User: The target is a helicase-associated domain-containing protein from Prevotellaceae, possibly just one domain of it.

Target sequence: MTQDERWMTKYNEVVEFIESNHRNPSKHRIEEHDMLNWLKANRKRMNAGELKPERVELFNRLLAMCEQHKHINQWK

Starting nanobody, numbered sequentially along the chain: QVQLVETGGGLVQAGGSLRLSCAASGRTSSLVNMAWFRQAPGTEREFVALIQFLGGTKYADSVKGRFVISRDNDKNMAYLQMNSLKSEDTAIYYCGASITLSVRRALRAEFKDYWGQGTQVTVSS

The two are predicted to dock like this:
């Protein structure tokens, strides 16, 4: 399995979680911490300009999904 | 807007091979998942194969081990290498795509935002 395939596997896991549960992963649920840590690591790399360009595009799409569900999970 | 154009269909004898191509144009950066579906007369479109932007694949059970999906992101192309063809593979093959990130939804025809016109594959005995 290539590094890109490993990255896509985790990406798909996070997308599937959000789609199935209609919410973002929670810091209050230990089984969800791996997904949160993966999201934090990728955001940190992206902010530092260290995330591959192809991954930046996909990750921005995922962050937009997270933002949409942040609004749904929060009140106004 | 995204346009999808299939090529490479034709007549081939059972046991033979054929390679389909799907050229994507327009705002292709929104396409994480690209897929092949097929439709025989009197049936619904059925899933054949899916490929993600960075290389993940899924196949229908009926084609596993015989068909190989691949992708060239620089050319915005997806390919379906069809080997060991059988008469039941005869169908119109469609390239489909959606803006959804969900693999599960991308496996279903009703969640496609874009379809090509289709290319006929006919497998003779």

Expert: All structures and outcomes here are computed predictions, not measurements.

User: Hypothetically, would I99L+L101F in CDR3 make this binder worse at binding the target or better?

Expert: Worse, by prediction. Originally, the backbone of binder I99 hydrogen-bonds to target R61, while L101 rests against target V15 and R61. The variant has no reliable pose. A phenyl ring may be too bulky for that spot, but either replacement could be responsible. The starting design remains the running best.

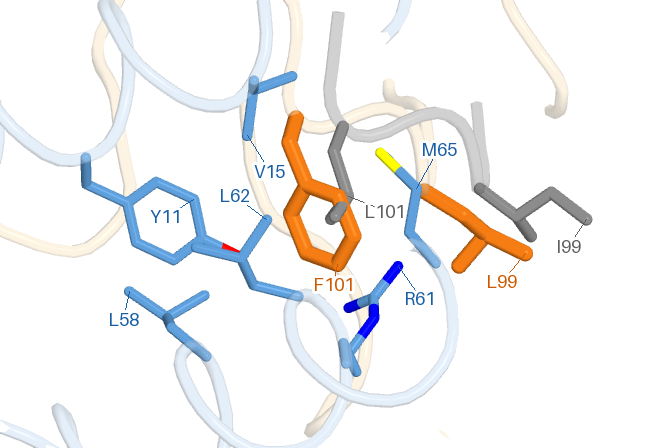
I99L+L101F near target Y11, V15, R61 and M65, with old side chains gray, new ones orange and target residues blue. These views use one predicted model apiece and draw its polar contacts as dashes; some don't hold up in repeat predictions, and the text doesn't count them.

User: Is G56V in CDR2 expected to be affinity-enhancing or affinity-reducing?

Expert: Expected to be strongly enhancing. Glycine makes no lasting contact, whereas valine packs against target E5 and M8. It probably buries more of the greasy methionine and the carbon stretch of the glutamate, outweighing the loss of binder F53's contact with target L58. G56V joins the running best.

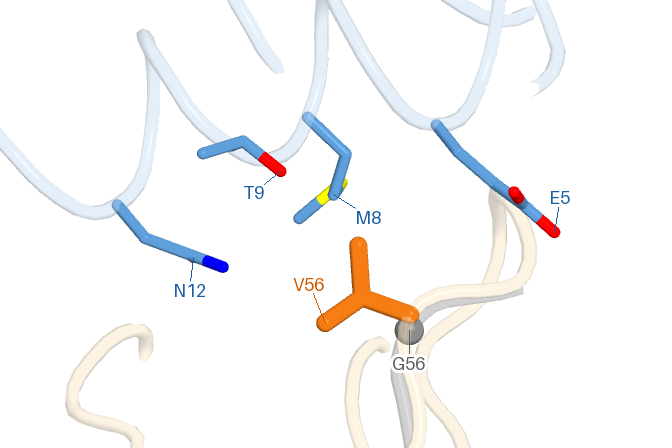
G56V with target E5, M8, T9 and N12.

User: Does S29Y+R105P leave the binder's affinity intact?

Expert: No, predicted affinity drops sharply. Binder S29 in CDR1 only grazes target E57, and R105 in CDR3 only grazes target E19, yet the variant cannot be placed with confidence. Such light contacts hardly explain the loss. Proline might distort CDR3, or tyrosine might crowd CDR1. Neither is kept.

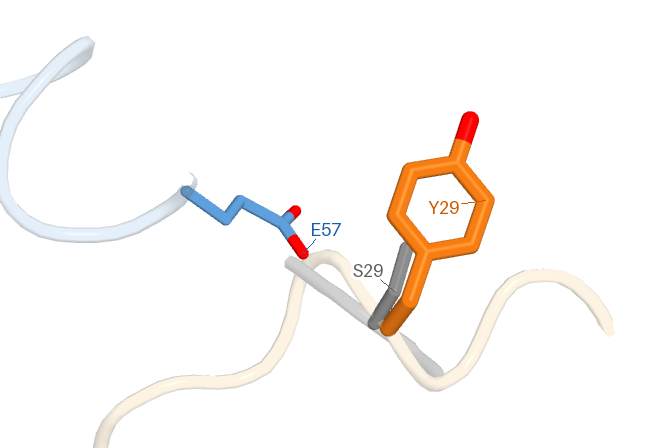
S29Y near target E57, with the variant laid onto the earlier design's pose.

User: Does S102L+R104I in CDR3 undermine what the running best already does well?

Expert: Yes, it is predicted to undermine it badly. Binder S102 hydrogen-bonds to target E19, and R104 forms a salt bridge with target E16. Leucine and isoleucine side chains can do neither, and no convincing pose emerges. This acidic patch seems to need polar partners, though the two effects cannot be separated. Both are discarded.

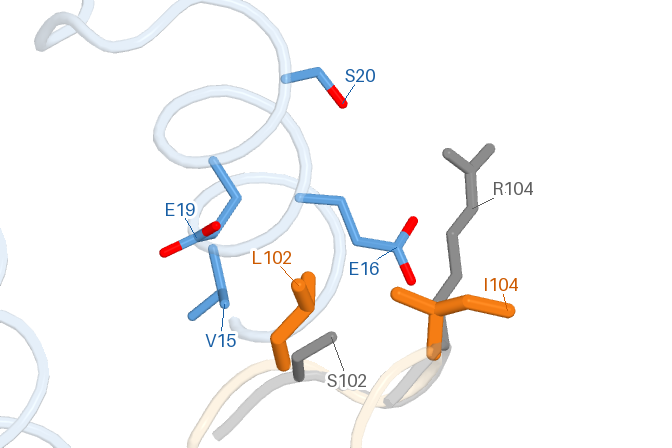
S102L+R104I with target V15, E16, E19 and S20.

User: Would L54I in CDR2 make the binder worse or better?

Expert: Much worse, in the model. Binder L54 nestles among target D4, W7, M8, E54 and L58, and with isoleucine the pose becomes uncertain. The two side chains are equally large and both hydrophobic, so shape is the likely issue: isoleucine branches next to the backbone and may not reach into the same hollow. L54 stays.

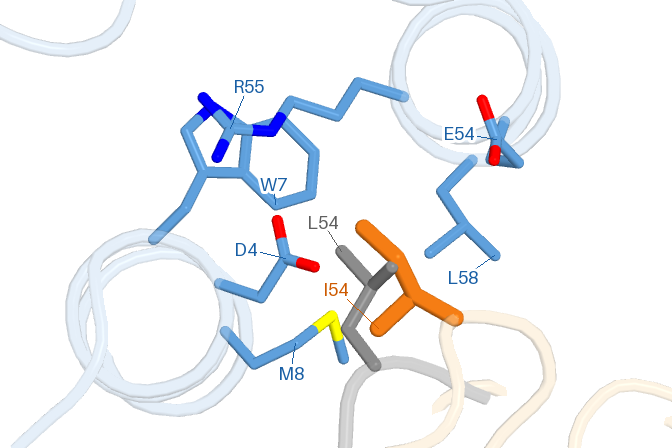
L54I among target D4, W7, M8, E54, R55 and L58.

User: Is V56L expected to enhance or reduce affinity?

Expert: Expected to do neither. Leucine covers target E5 and M8 just as valine does. Nearby, binder F53 regains target L58 while binder L54 loses target D4. This position appears to accept either hydrophobic shape, and the running best keeps valine.

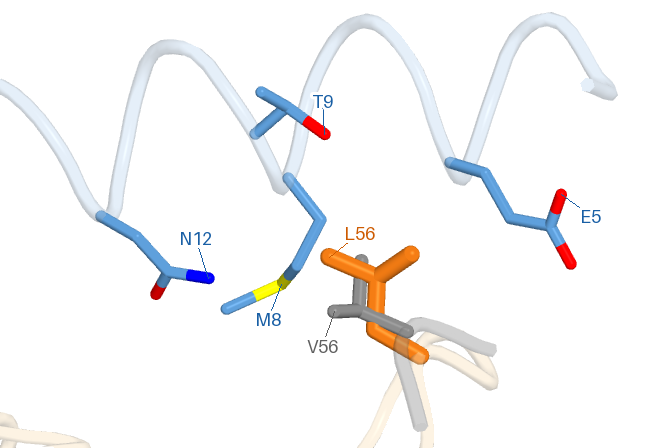
V56L with target E5, M8, T9 and N12.

User: Does affinity survive S29T+L54V?

Expert: No, computed affinity falls steeply, and there is no dependable pose. Binder S29 offers only a glancing contact with target E57, while L54 fills the hollow by target W7, M8 and L58. Valine is shorter and branches early like isoleucine, so position 54 is the likelier cause, although S29T may contribute. Neither carries forward.

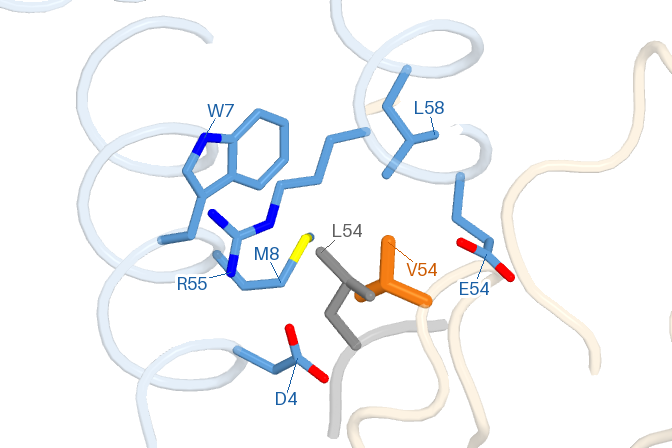
L54V among target D4, W7, M8, E54, R55 and L58.

User: Does S29N+V56T undermine the running best?

Expert: Yes, severely, according to the prediction, which finds no trustworthy pose. Threonine has valine's shape but swaps a methyl for a hydroxyl, plausibly a poor match where binder V56 covers target M8 and E5. However, binder S29, at the fringe by target E57, also changes, so the blame is uncertain. The running best stands.

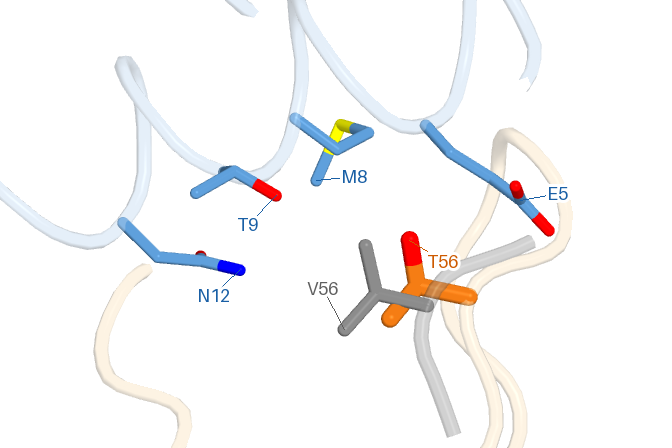
V56T with target E5, M8, T9 and N12.

User: Hypothetically, would V32I+F53L make binding worse or better?

Expert: Better, in the model. In CDR1, binder V32 packs against target L58, and the longer isoleucine reaches target R61 as well. In CDR2, F53 leans on target E54, whereas leucine lies against target L58. Together they may enclose that hydrophobic residue more snugly, though neither can take sole credit. Both enter the running best.

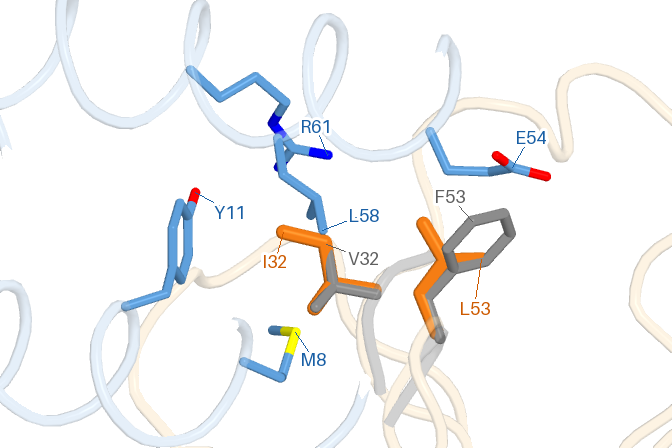
V32I+F53L with target M8, Y11, E54, L58 and R61.

User: Is S30R+T57A expected to be enhancing or reducing?

Expert: Expected to be strongly reducing. The backbone of binder S30 in CDR1 hydrogen-bonds to target R61, but with arginine only a faint contact remains. A long positive side chain near another arginine may shift the loop. Binder position 57 in CDR2 has no stable contact before or after, though an indirect effect is possible. Both are dropped.

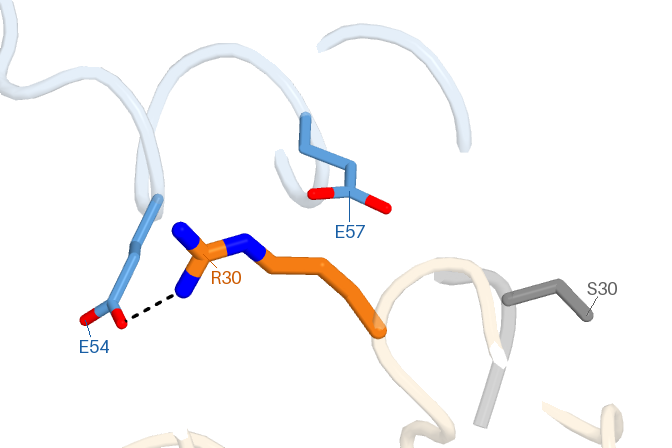
S30R near target E54 and E57, with the old binder laid onto the new pose.

User: Does R105K leave affinity intact?

Expert: Yes, predicted affinity is essentially intact. Binder R105 forms a salt bridge with target E19 in the running best, while lysine merely brushes it. That bridge may matter little, or the retained positive charge may suffice. The running best keeps arginine.

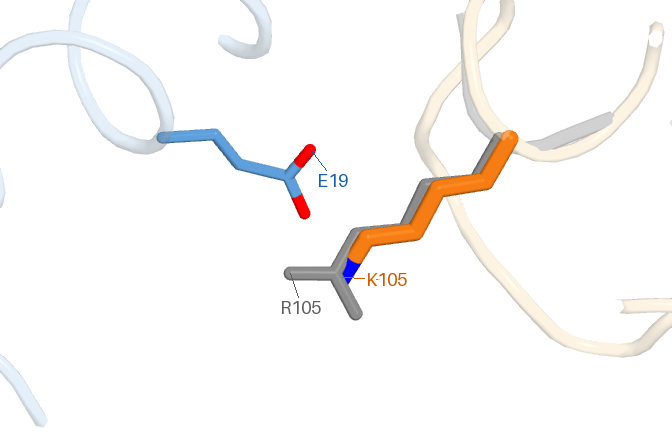
R105K beside target E19.

User: Does I99E+V103L in CDR3 undermine what the running best does well?

Expert: No, it is predicted to build on it. Binder position 99 keeps its backbone hydrogen bond to target R61, and position 103 still packs against target N12, so the contacts do not explain the gain. Glutamate could complement R61's charge, though no salt bridge appears, and leucine could cover more surface. Both are carried forward.

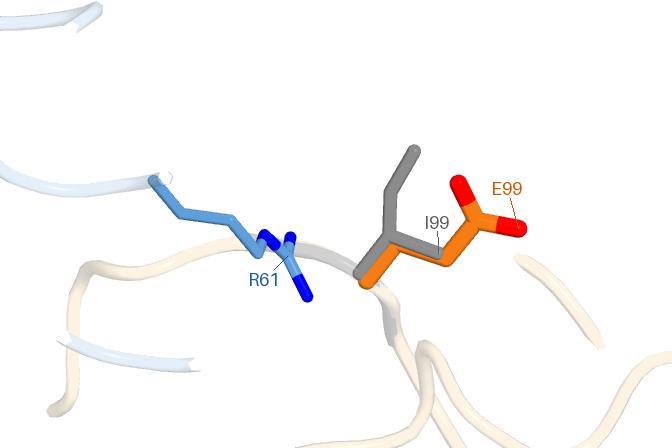
I99E beside target R61.

User: Would S30G+R105K make the binder worse or better?

Expert: Neither, by prediction. Glycine preserves binder position 30's backbone hydrogen bond to target R61, suggesting that the serine hydroxyl is dispensable. In this setting, lysine at 105 also keeps the salt bridge with target E19. The running best is unchanged.

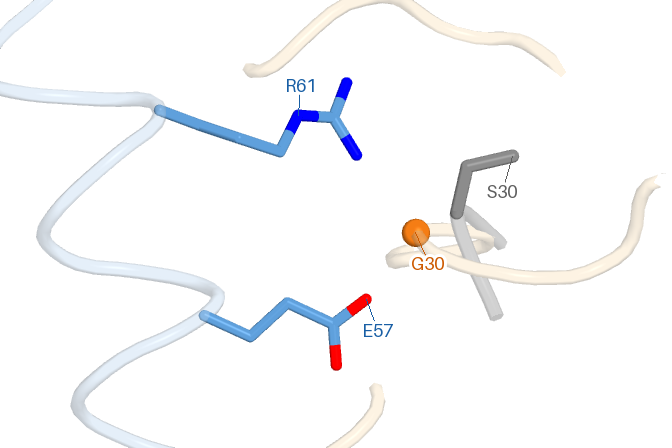
S30G with target E57 and R61.

User: Is L53I+K112Q expected to enhance or reduce affinity?

Expert: Expected to enhance it. Binder L53 packs against target L58, but isoleucine only skims it, and position 112 in CDR3 has no steady contact as lysine or glutamine. Elsewhere, binder L101 gains packing against target Y11. A subtle reseating may help, but the local contacts do not account for the result or show which replacement matters. Both join the running best.

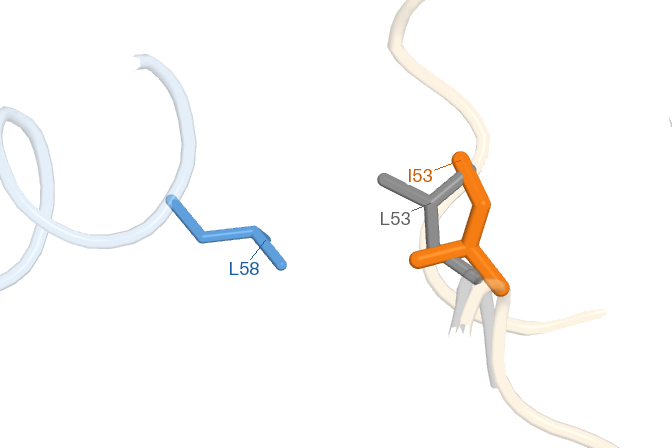
L53I beside target L58.

User: Does Q52T+L103D leave affinity intact?

Expert: No, modelled affinity drops a long way. Binder Q52 in CDR2 packs against target M8 and hydrogen-bonds to target N12, while the shorter threonine keeps only the packing. Aspartate at 103 makes its own hydrogen bond to N12, which L103 now hardly touches. However, binder S102 loses its bond to target E19, and L101 loses target Y11. Binder L54 also trades target D4 for R55, and V56 picks up D4.

The binder seems to shift, perhaps through losing Q52's bond or through bringing negative charge toward target E16 and E19. Neither replacement is kept.

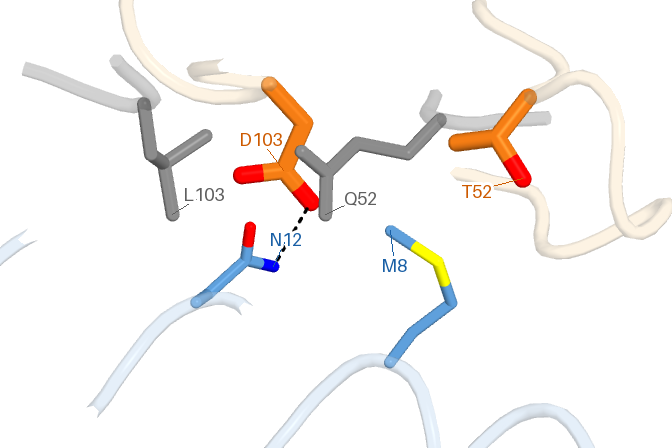
Q52T+L103D with target M8 and N12.

User: Does R104K undermine the running best?

Expert: No, it is predicted to keep pace. Binder R104 forms a salt bridge with target E16 and lies against target E19. Lysine keeps the bridge and packs against E16 instead, suggesting that positive charge matters more here than arginine's shape. R104 stays.

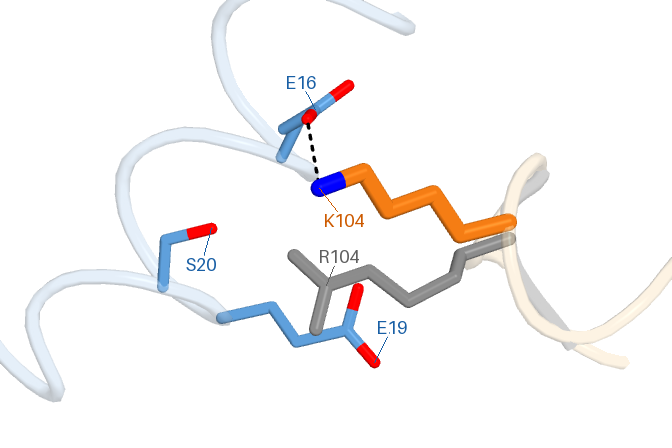
R104K with target E16, E19 and S20.

User: Which design is best overall?

Expert: The one carrying V32I+F53I+G56V+I99E+V103L+K112Q. It is predicted to bind far better than the start, with a confidently modelled interface.

Its sequence: QVQLVETGGGLVQAGGSLRLSCAASGRTSSLINMAWFRQAPGTEREFVALIQILGVTKYADSVKGRFVISRDNDKNMAYLQMNSLKSEDTAIYYCGASETLSLRRALRAEFQDYWGQGTQVTVSS

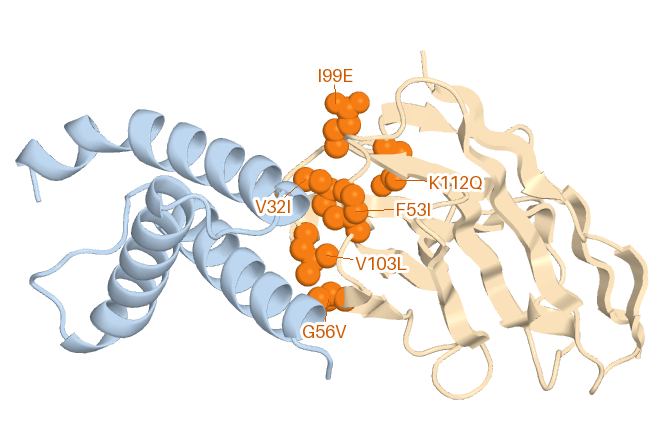
The whole final complex, with the target pale blue, the binder pale orange and side chains that differ from the start as orange spheres.

User: What does this target want from a binder?

Expert: The predictions favor hydrophobic cover over the helical surface around target W7, M8 and L58. That means leucine specifically at binder 54, valine or leucine at 56, and an aliphatic residue such as I32 against L58. Binder L101 extends the cover across target Y11, V15, R61 and M65.

Around it, they favor polar partners: binder Q52 for target N12, the backbone at 99 for target R61, and S102 plus lysine or arginine at 104 and 105 for target E16 and E19. Serine or glycine suits binder 30.

The clearest thing to avoid is early branching at binder 54. Paired replacements also suggest, less firmly, avoiding a polar residue at 56, large side chains at 30 or 101, a shorter one at 52, changes at 29, and hydrophobic residues at 102 and 104, aspartate at 103 or proline at 105 near the target's acidic patch.